# Mutating a minibinder against a Planosporangium Nudix protein

The target is a Nudix hydrolase domain-containing protein from Planosporangium.

Target sequence: MSSAALRLASVLLVNQDGAILLQLREPDARMDPDRWGLPGGHVEPGEDPAVAAQRELREETGLRARGDLSLFLHENFPSRLTPGMRIDWHVYCGATLARQEDVVLGEGAALRFFAPAEALELPLASGVDRVVPTFLISEEYRALTAA

Starting binder: MDRRAFVLVYRLFQNSDELREEFSELFRKGRGSDDSRFAQLIEELARIAERAEKQGKDEEEAVELFIEIIEEFEQ

A model of the two together, with the target as the first chain:
């Protein structure tokens, strides 16, 4: 693997009503301002991506997944911001017992749970605008909502 | 493409056991280290859904089109 890879981990978190947690990006964000993305961030050197996903979720939202997070998708693509750098993106999914009132905004302009149809109509960040539609029709999403 | 097209895709999948089964089998077998191709499939389905709506096609007709696209995507 090239030493010029940026490793990212993100979380698709589903509540008991089947809504997914999305994070509104700040108006002055360099990428996708005012668009909804997923909680997540950089995987630190030596850190497992699944561990990073759980850490970032807690730091940014105050929430915990019930049980382990599962890998949903893994994509590798060139960075738009840094020529010659690749993005190695792991997207995990999991369920939570938390409700909207339990959210602690740690990063971004807002954090909210959205029902599927609402989420799909939002201005979603690049990448997330494809991952969310794929997730919502997946067996993984159905399993998380079937309890 | 209008983002509402993805809502149409979602609704068709919620209402069709056949679509869910076809996609789940494809997705389960096809995932790897670079899963971007599934996004392309979903975008194609969304374009088909939008066109079908504009043409006044019913759900059964749209489901048939989706099945054909999913089957063509399989190798």
């Amino acid at each position: 693997m090239s030493s010029a890879a940026l490793r990212l981990a993100s979380v698709l978190l589903v509540n008991q009503d089947g809504a997914i947690l999305l994070q509104l990006r700040e108006p002055d964000a360099r990428m996708d301002p005012d668009r909804w993305g997923l909680p997540g961030g950089h995987v630190e050197p030596g850190e497992d991506p699944a561990v990073a996903a759980q850490r970032e979720l807690r730091e940014e939202t105050g929430l915990r997944a019930r049980g382990d997070l599962s890998l949903f998708l893994h994509e590798n693509f060139p960075s738009r911001l840094t020529p010659g750098m690749r993005i190695d993106w792991h997207v995990y999914c999991g369920a939570t017992l938390a409700r909207q009132e339990d959210v602690v905004l740690g990063e971004g302009a807002a954090l909210r749970f959205f029902a599927p149809a609402e989420a799909l109509e939002l201005p979603l960040a690049s990448g997330v605008d494809r991952v969310v539609p794929t997730f919502l029709i997946s067996e993984e999403y159905r399993a998380l909502t079937a309890a | 493409m209008d983002r509402r097209a993805f809502v149409l895709v979602y609704r068709l999948f919620q209402n069709s056991d056949e679509l869910r089964e076809e996609f789940s089998e494809l997705f389960r077998k096809g995932r790897g280290s670079d899963d971007s191709r599934f996004a392309q499939l979903i975008e194609e389905l969304a374009r088909i859904a939008e066109r079908a709506e504009k043409q006044g096609k019913d759900e059964e007709e749209a489901v048939e089109l989706f099945i054909e696209i999913i089957e063509e995507f399989e190798q």

None of these binders has been made or assayed, so every structure and outcome is a prediction.

## Step 1: phenylalanine 6 to tyrosine, serine 24 to tyrosine, alanine 62 to isoleucine

Together, these binder mutations are predicted to boost binding, and all enter the working design. On helix 1, Tyr6 keeps its contact with target Pro133 and adds Leu120. On helix 2, Tyr24 spans target Ser138 and Glu139, where serine reached only Glu139. Ile62, on helix 4, makes no lasting target contact. Broader surface coverage may explain the gain, though no mutation is tested alone.

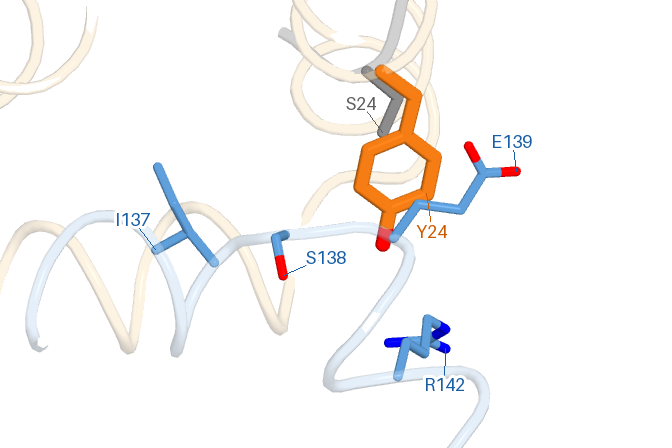
Serine 24 to tyrosine near target Ser138 and Glu139, with the old side chain gray, the new one orange and target residues blue. Each close-up shows one of several predicted models, with close polar atoms joined by dashes; some don't hold up in repeat predictions, and the text doesn't count them.

## Step 2: tyrosine 10 to phenylalanine, phenylalanine 13 to valine, glycine 32 to aspartate

This variant is far less likely to bind, by the model, which finds no reliable placement for it. In the working design, helix 1 lays Tyr10 against target Pro116, Leu120 and Leu136, and Phe13 against Ile137, while the binder's loop residue Gly32 only grazes the target. Removing a hydroxyl and a ring may spoil the fit to this hydrophobic patch.

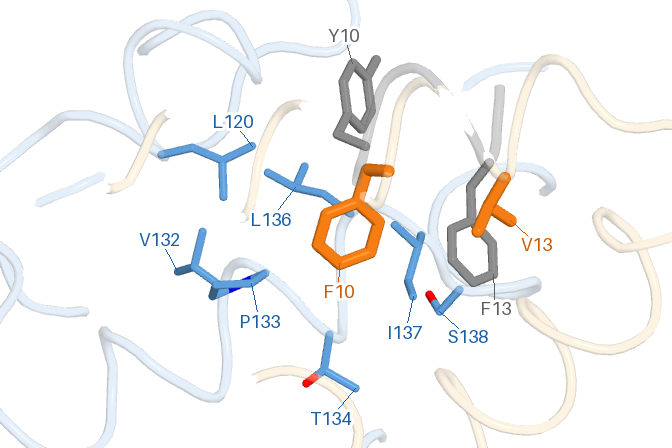
Tyrosine 10 to phenylalanine and phenylalanine 13 to valine, overlaid on the earlier pose near target Leu120, Leu136 and Ile137.

## Step 3: arginine 4 to histidine, valine 7 to lysine, arginine 28 to serine

The set is computed to be strongly unfavorable. On helix 1, Lys7 gains a salt bridge to target Glu121 but gives up Ala117, and His4 loses Glu121. On helix 2, Ser28 cannot maintain the salt bridge to target Glu139. The new charge pair apparently fails to repay these losses.

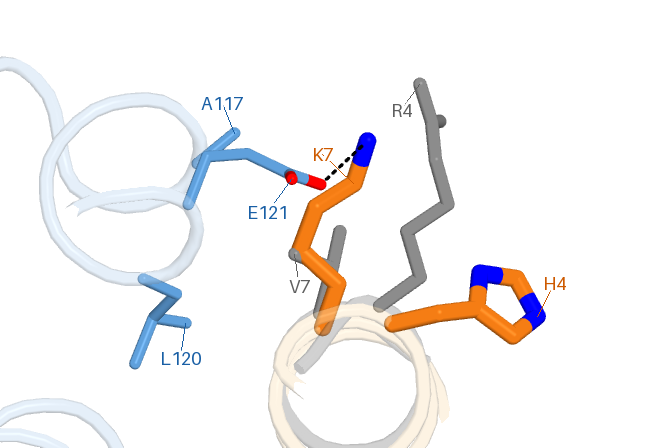
Valine 7 to lysine and arginine 4 to histidine beside target Ala117, Leu120 and Glu121.

## Step 4: tyrosine 6 to arginine, phenylalanine 27 to leucine, arginine 31 to lysine

Predicted binding diminishes sharply. Arg6 adds hydrogen bonds to the target backbone at Leu120 and Leu122, but binder Val7 loses its hydrophobic contacts. On helix 2, Leu27 lets go of target Phe72, Leu73 and Thr134, which the ring covered. In the loop, Lys31 preserves arginine's polar contacts but not its contact with target Leu73. Lost nonpolar packing is a plausible cause.

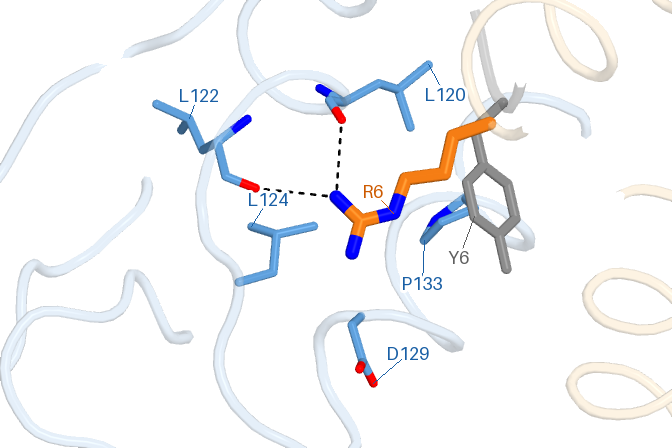
Tyrosine 6 to arginine near target Leu120, Leu122 and Pro133.

## Step 5: tyrosine 10 to phenylalanine, phenylalanine 13 to valine, tyrosine 24 to alanine

By the model, binding becomes much less likely, and no dependable complex emerges. Alanine removes the ring that covered target Ser138 and Glu139. The helix 1 pair is shared with step 2, which casts suspicion on it without separating its members.

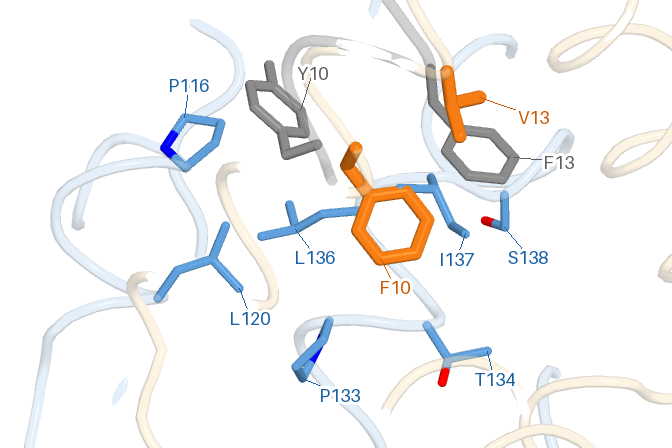
Tyrosine 10 to phenylalanine and phenylalanine 13 to valine, superimposed on the earlier pose near target Pro116, Leu136 and Ile137.

## Step 6: arginine 28 to glycine, aspartate 34 to tryptophan, isoleucine 42 to leucine

These mutations are computed to be highly unfavorable. Trp34 reaches from the loop to target Leu73, Glu75, Arg130 and Thr134, where aspartate hardly met the surface, and Leu42 on helix 3 keeps isoleucine's partners. However, binder Phe27 loses its contacts, perhaps displaced by the tryptophan. Gly28 also forfeits the salt bridge to target Glu139 and may loosen its helix.

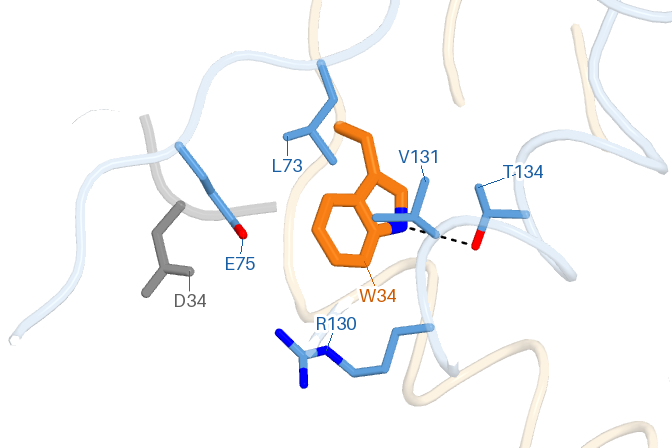
Aspartate 34 to tryptophan near target Leu73, Glu75 and Arg130, with the old binder laid onto the new pose.

## Step 7: arginine 3 to aspartate, tyrosine 10 to phenylalanine

The pair is predicted to diminish binding greatly, leaving the binder's position uncertain. Arg3, on helix 1, donated a hydrogen bond to the target backbone at Leu120, which an aspartate side chain cannot do. Phe10 again accompanies a lost pose, so the tyrosine hydroxyl may matter, although the contacts do not show why.

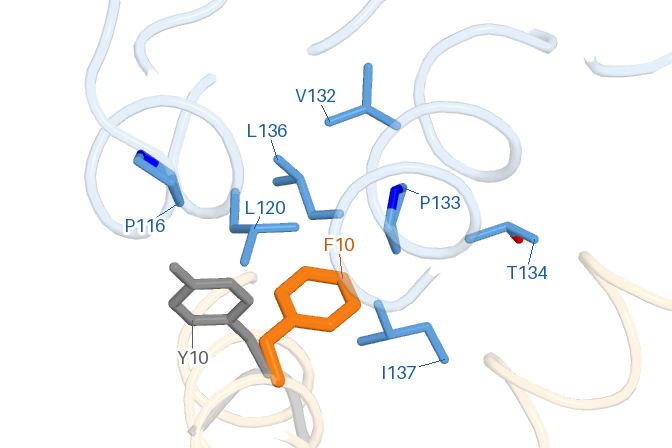
Tyrosine 10 to phenylalanine, overlaid on the earlier pose near target Pro116, Leu120 and Leu136.

## Step 8: phenylalanine 13 to valine, phenylalanine 27 to histidine

The computed effect is very unfavorable. Val13 still touches target Ile137, while His27 retains Phe72 but loses Leu73 and Thr134. Both replacements offer less hydrophobic surface, which probably suits these largely nonpolar partners poorly.

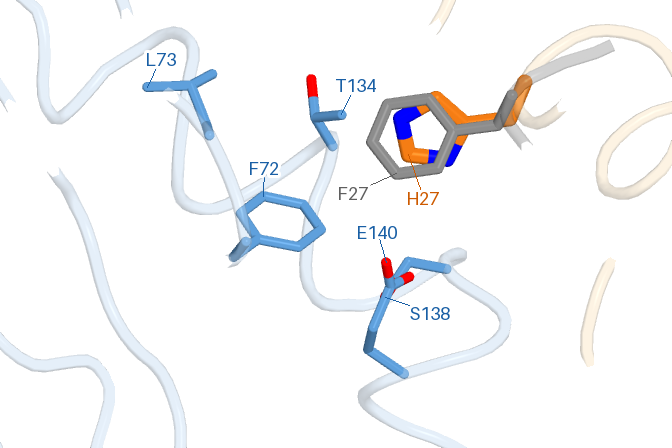
Phenylalanine 27 to histidine near target Phe72, Leu73 and Thr134.

## Step 9: arginine 3 to asparagine, tyrosine 24 to leucine

The model rates this binder far less likely to bind and cannot place it reliably. Asparagine may be too short to reach the target backbone as Arg3 did, and leucine lacks the flat ring that lay over target Ser138 and Glu139. Either could be responsible.

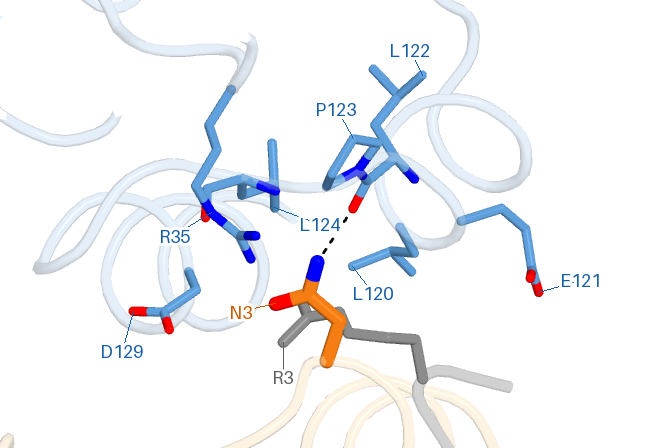
Arginine 3 to asparagine near target Leu120, Glu121 and Leu122.

## Step 10: arginine 31 to lysine, serine 33 to lysine

Predicted binding is essentially unchanged, and the working design stays as it is. Lys31 reproduces arginine's salt bridge to target Glu140, hydrogen bond to the Phe72 backbone and contact with Leu73. Its loop neighbor Lys33 drops a hydrogen bond to target His74 at little apparent cost. This suggests that Lys31 was not the main problem in step 4.

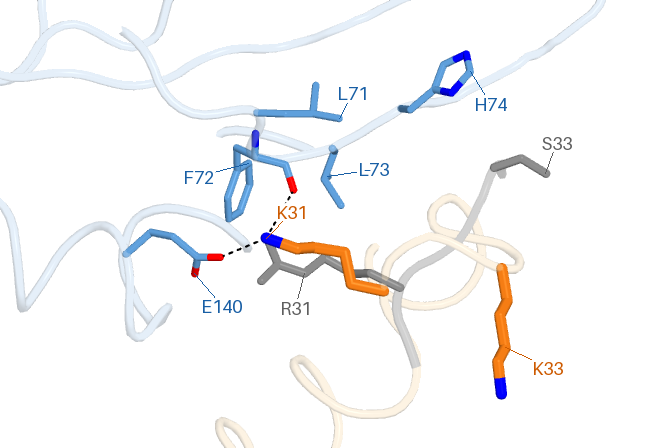
Arginine 31 to lysine and serine 33 to lysine near target Phe72, His74 and Glu140.

## Step 11: phenylalanine 13 to tyrosine, tyrosine 24 to phenylalanine, alanine 39 to threonine

This combination is computed to be strongly unfavorable. Tyr13 stays against target Ile137, but Phe24 trades Ser138 and Glu139 for Arg142. On helix 3, Thr39 leaves target Arg130 and only brushes Leu73. The whole binder shifts, pulling Phe27 off target Phe72 and Leu73, so even modest chemical changes seem able to unseat it.

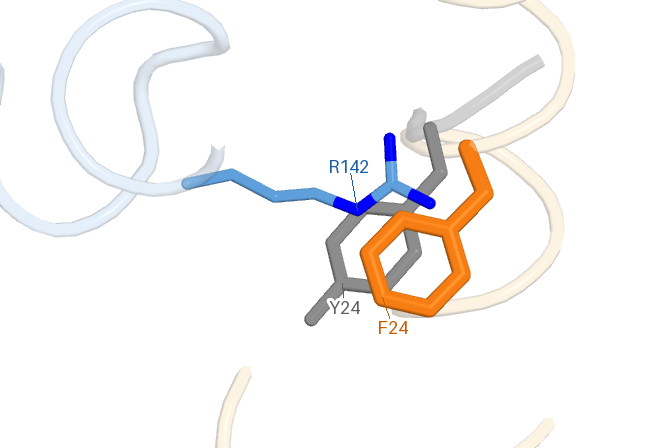
Tyrosine 24 to phenylalanine beside target Arg142, with the old binder laid onto the new pose.

## Step 12: tyrosine 6 to leucine, arginine 20 to lysine

A large drop in binding is predicted, with no trustworthy arrangement of the complex. Leu6 removes the ring that lay against target Leu120 and Pro133. Lys20, on helix 2, keeps the positive charge that sat beside target Arg142. The lost ring is a reasonable suspect, but remains unproven.

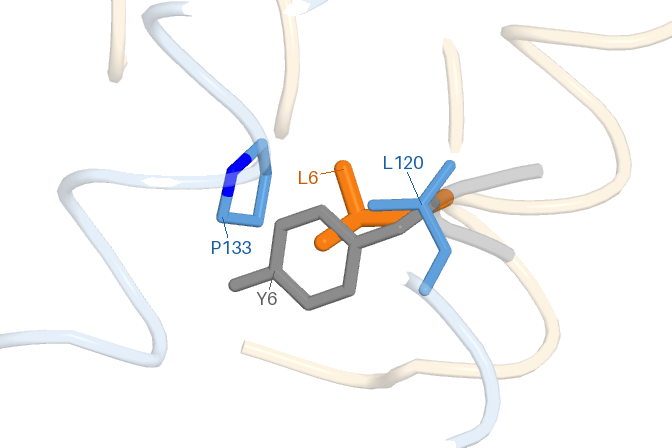
Tyrosine 6 to leucine near target Leu120 and Pro133.

## Step 13: phenylalanine 27 to histidine, glycine 32 to glutamate

By the model, this variant is less likely to bind. His27 gains a hydrogen bond to target Glu140 but again loses Leu73 and Thr134, and Glu32 finds no stable partner. Binder Arg31 and Asp35 lose hydrogen bonds to the target backbone, suggesting a disturbed loop. The setback is smaller than in step 8, hinting that Val13 carried its own cost there.

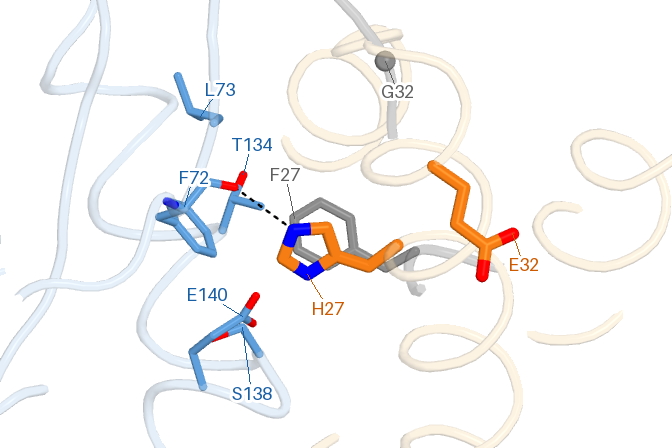
Phenylalanine 27 to histidine and glycine 32 to glutamate near target Phe72, Leu73 and Glu140.

## Step 14: phenylalanine 13 to glycine, tyrosine 24 to glutamine, phenylalanine 38 to isoleucine

These changes are predicted to diminish binding severely. Gly13 abandons target Ile137, and Ile38 on helix 3 loses a marginal contact with Thr134. Gln24 hydrogen-bonds to the target backbone at Ile137, replacing tyrosine's packing. The binder moves on the surface, perhaps because the missing rings helped seat it.

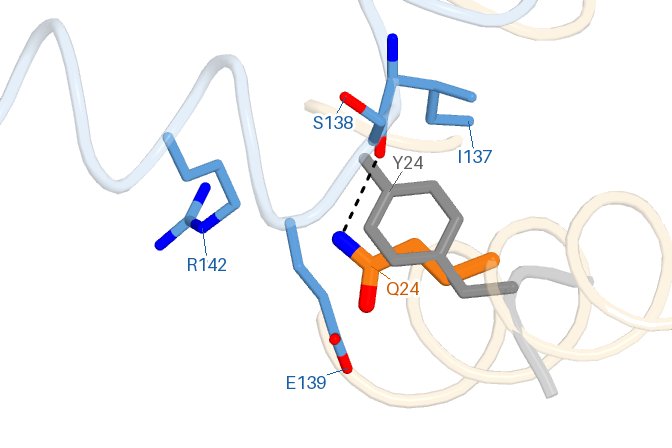
Tyrosine 24 to glutamine near target Ile137, Ser138 and Glu139, with the old binder laid onto the new pose.

## Step 15: arginine 4 to glutamine, alanine 39 to leucine

The pair is computed to be favorable, and both mutations join the working design. Gln4 hydrogen-bonds to target Glu121, which arginine simply lay against. Leu39 keeps target Arg130 and extends to Val131, while binder Ile42 and Glu43 also meet Arg130. A snugger helix 3 and the new hydrogen bond may both contribute, despite lost contacts with target Ala117 and Leu73.

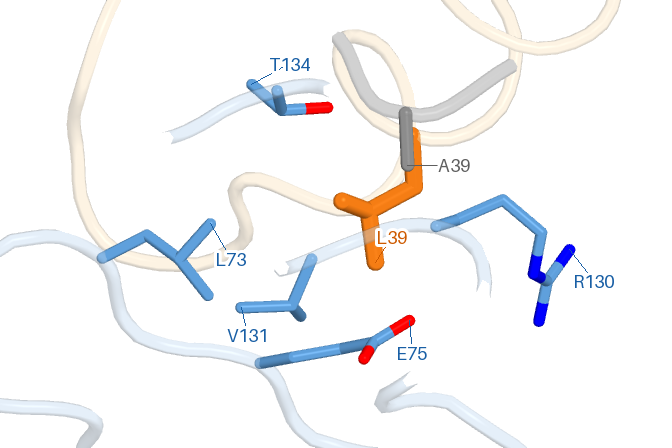
Alanine 39 to leucine near target Arg130 and Val131.

## Step 16: phenylalanine 13 to valine, asparagine 15 to glutamine, arginine 31 to lysine

Binding is far less likely, by the model, and no convincing pose remains. Asn15, on helix 1, had no persistent target contact, and Lys31 was tolerated in step 10. That points, by inference, to the loss of the Phe13 ring against target Ile137.

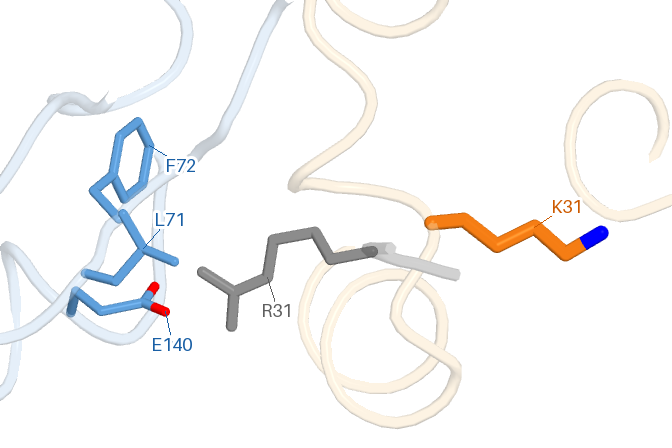
Arginine 31 to lysine, overlaid on the earlier pose near target Phe72 and Glu140.

## Step 17: arginine 3 to lysine, leucine 39 to phenylalanine

Here the mutations are predicted to diminish binding. Lys3 still hydrogen-bonds to the target backbone but no longer nestles against Leu122 and Pro123. Phe39 adds target Leu73, Glu75 and Thr134, yet binder Ser36 and Ile42 lose contacts. The larger ring may gain surface at its neighbors' expense.

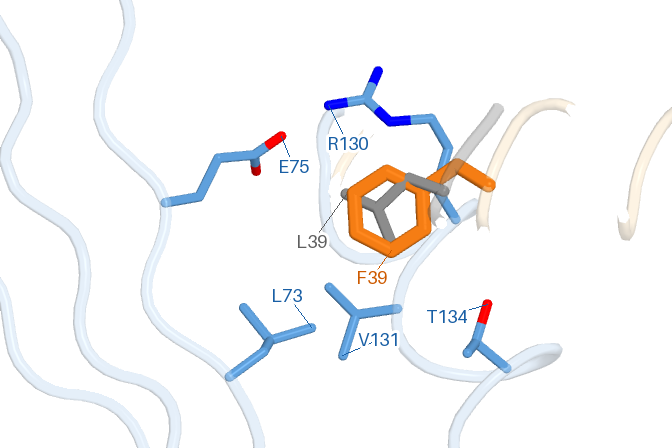
Leucine 39 to phenylalanine among target Leu73, Glu75, Arg130, Val131 and Thr134.

## Step 18: tyrosine 24 to alanine, aspartate 35 to leucine

The result is computed to be very unfavorable. Ala24 keeps target Glu139 but loses Ser138. In the loop, Leu35 still touches target Leu73, but the hydrogen bonds to the His74 backbone disappear. Aspartate probably helps fasten the loop to this strand in a way a nonpolar side chain cannot.

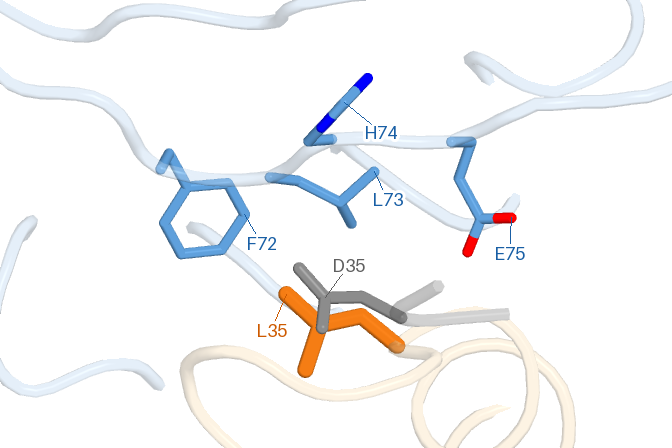
Aspartate 35 to leucine near target Leu73 and His74.

## Step 19: arginine 3 to lysine, phenylalanine 27 to histidine, aspartate 35 to leucine

Predicted binding falls steeply. Lys3 retains only target Glu121, and His27 exchanges Phe72 and Thr134 for a hydrogen bond to Glu140. Leu35 touches target His74 without hydrogen-bonding to it, and binder Arg31 loses its bond to the Phe72 backbone. Several anchors seem to weaken together.

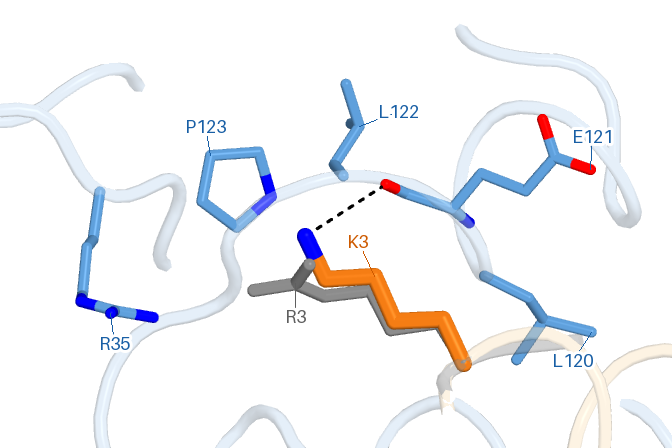
Arginine 3 to lysine near target Glu121, Leu122 and Pro123.

## The final design

The best design is the working design from step 15, carrying Gln4, Tyr6, Tyr24, Leu39 and Ile62. It is predicted to bind better than the starting binder, with a confidently modelled interface.

Final binder: MDRQAYVLVYRLFQNSDELREEFYELFRKGRGSDDSRFLQLIEELARIAERAEKQGKDEEEIVELFIEIIEEFEQ

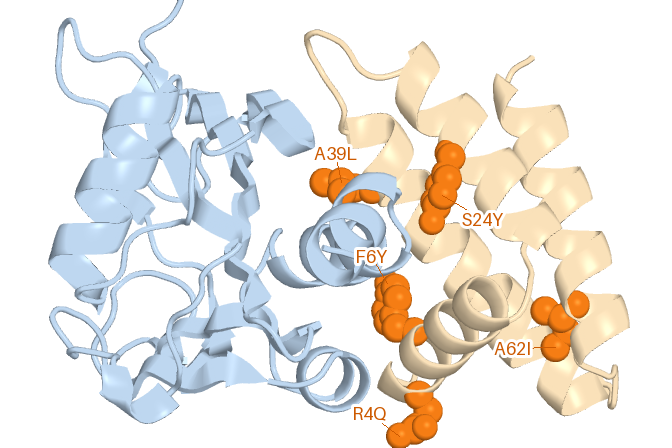
The final complex, with the target pale blue, the binder pale orange and side chains that differ from the start as orange spheres.

## What this target wants from a binder

The predictions favor aromatic side chains along the binder's first two helices: Tyr6 on target Pro133, Tyr10 on Pro116, Leu120 and Leu136, Phe13 on Ile137, Tyr24 on Ser138 and Glu139, and Phe27 on Phe72 and Thr134. Binder Phe23 also covers target Ile137. Aliphatic residues complete the fit, with Val7 at target Leu120, Leu39 at Arg130 and Val131, and Ile42 at Pro133 and Ile137.

Around this core, the model favors binder Arg3 at the target's Leu122 backbone, Gln4 at Glu121 and Asp35 at the His74 backbone. Binder Arg28 pairs with target Glu139, and either arginine or lysine at binder position 31 pairs with Glu140.

The predictions argue against shrinking the interface rings, removing the Tyr10 hydroxyl, trading hydrophobic packing for a polar contact, or adding bulk that displaces neighbors. Because every step combines mutations, these preferences are inferences from recurring patterns.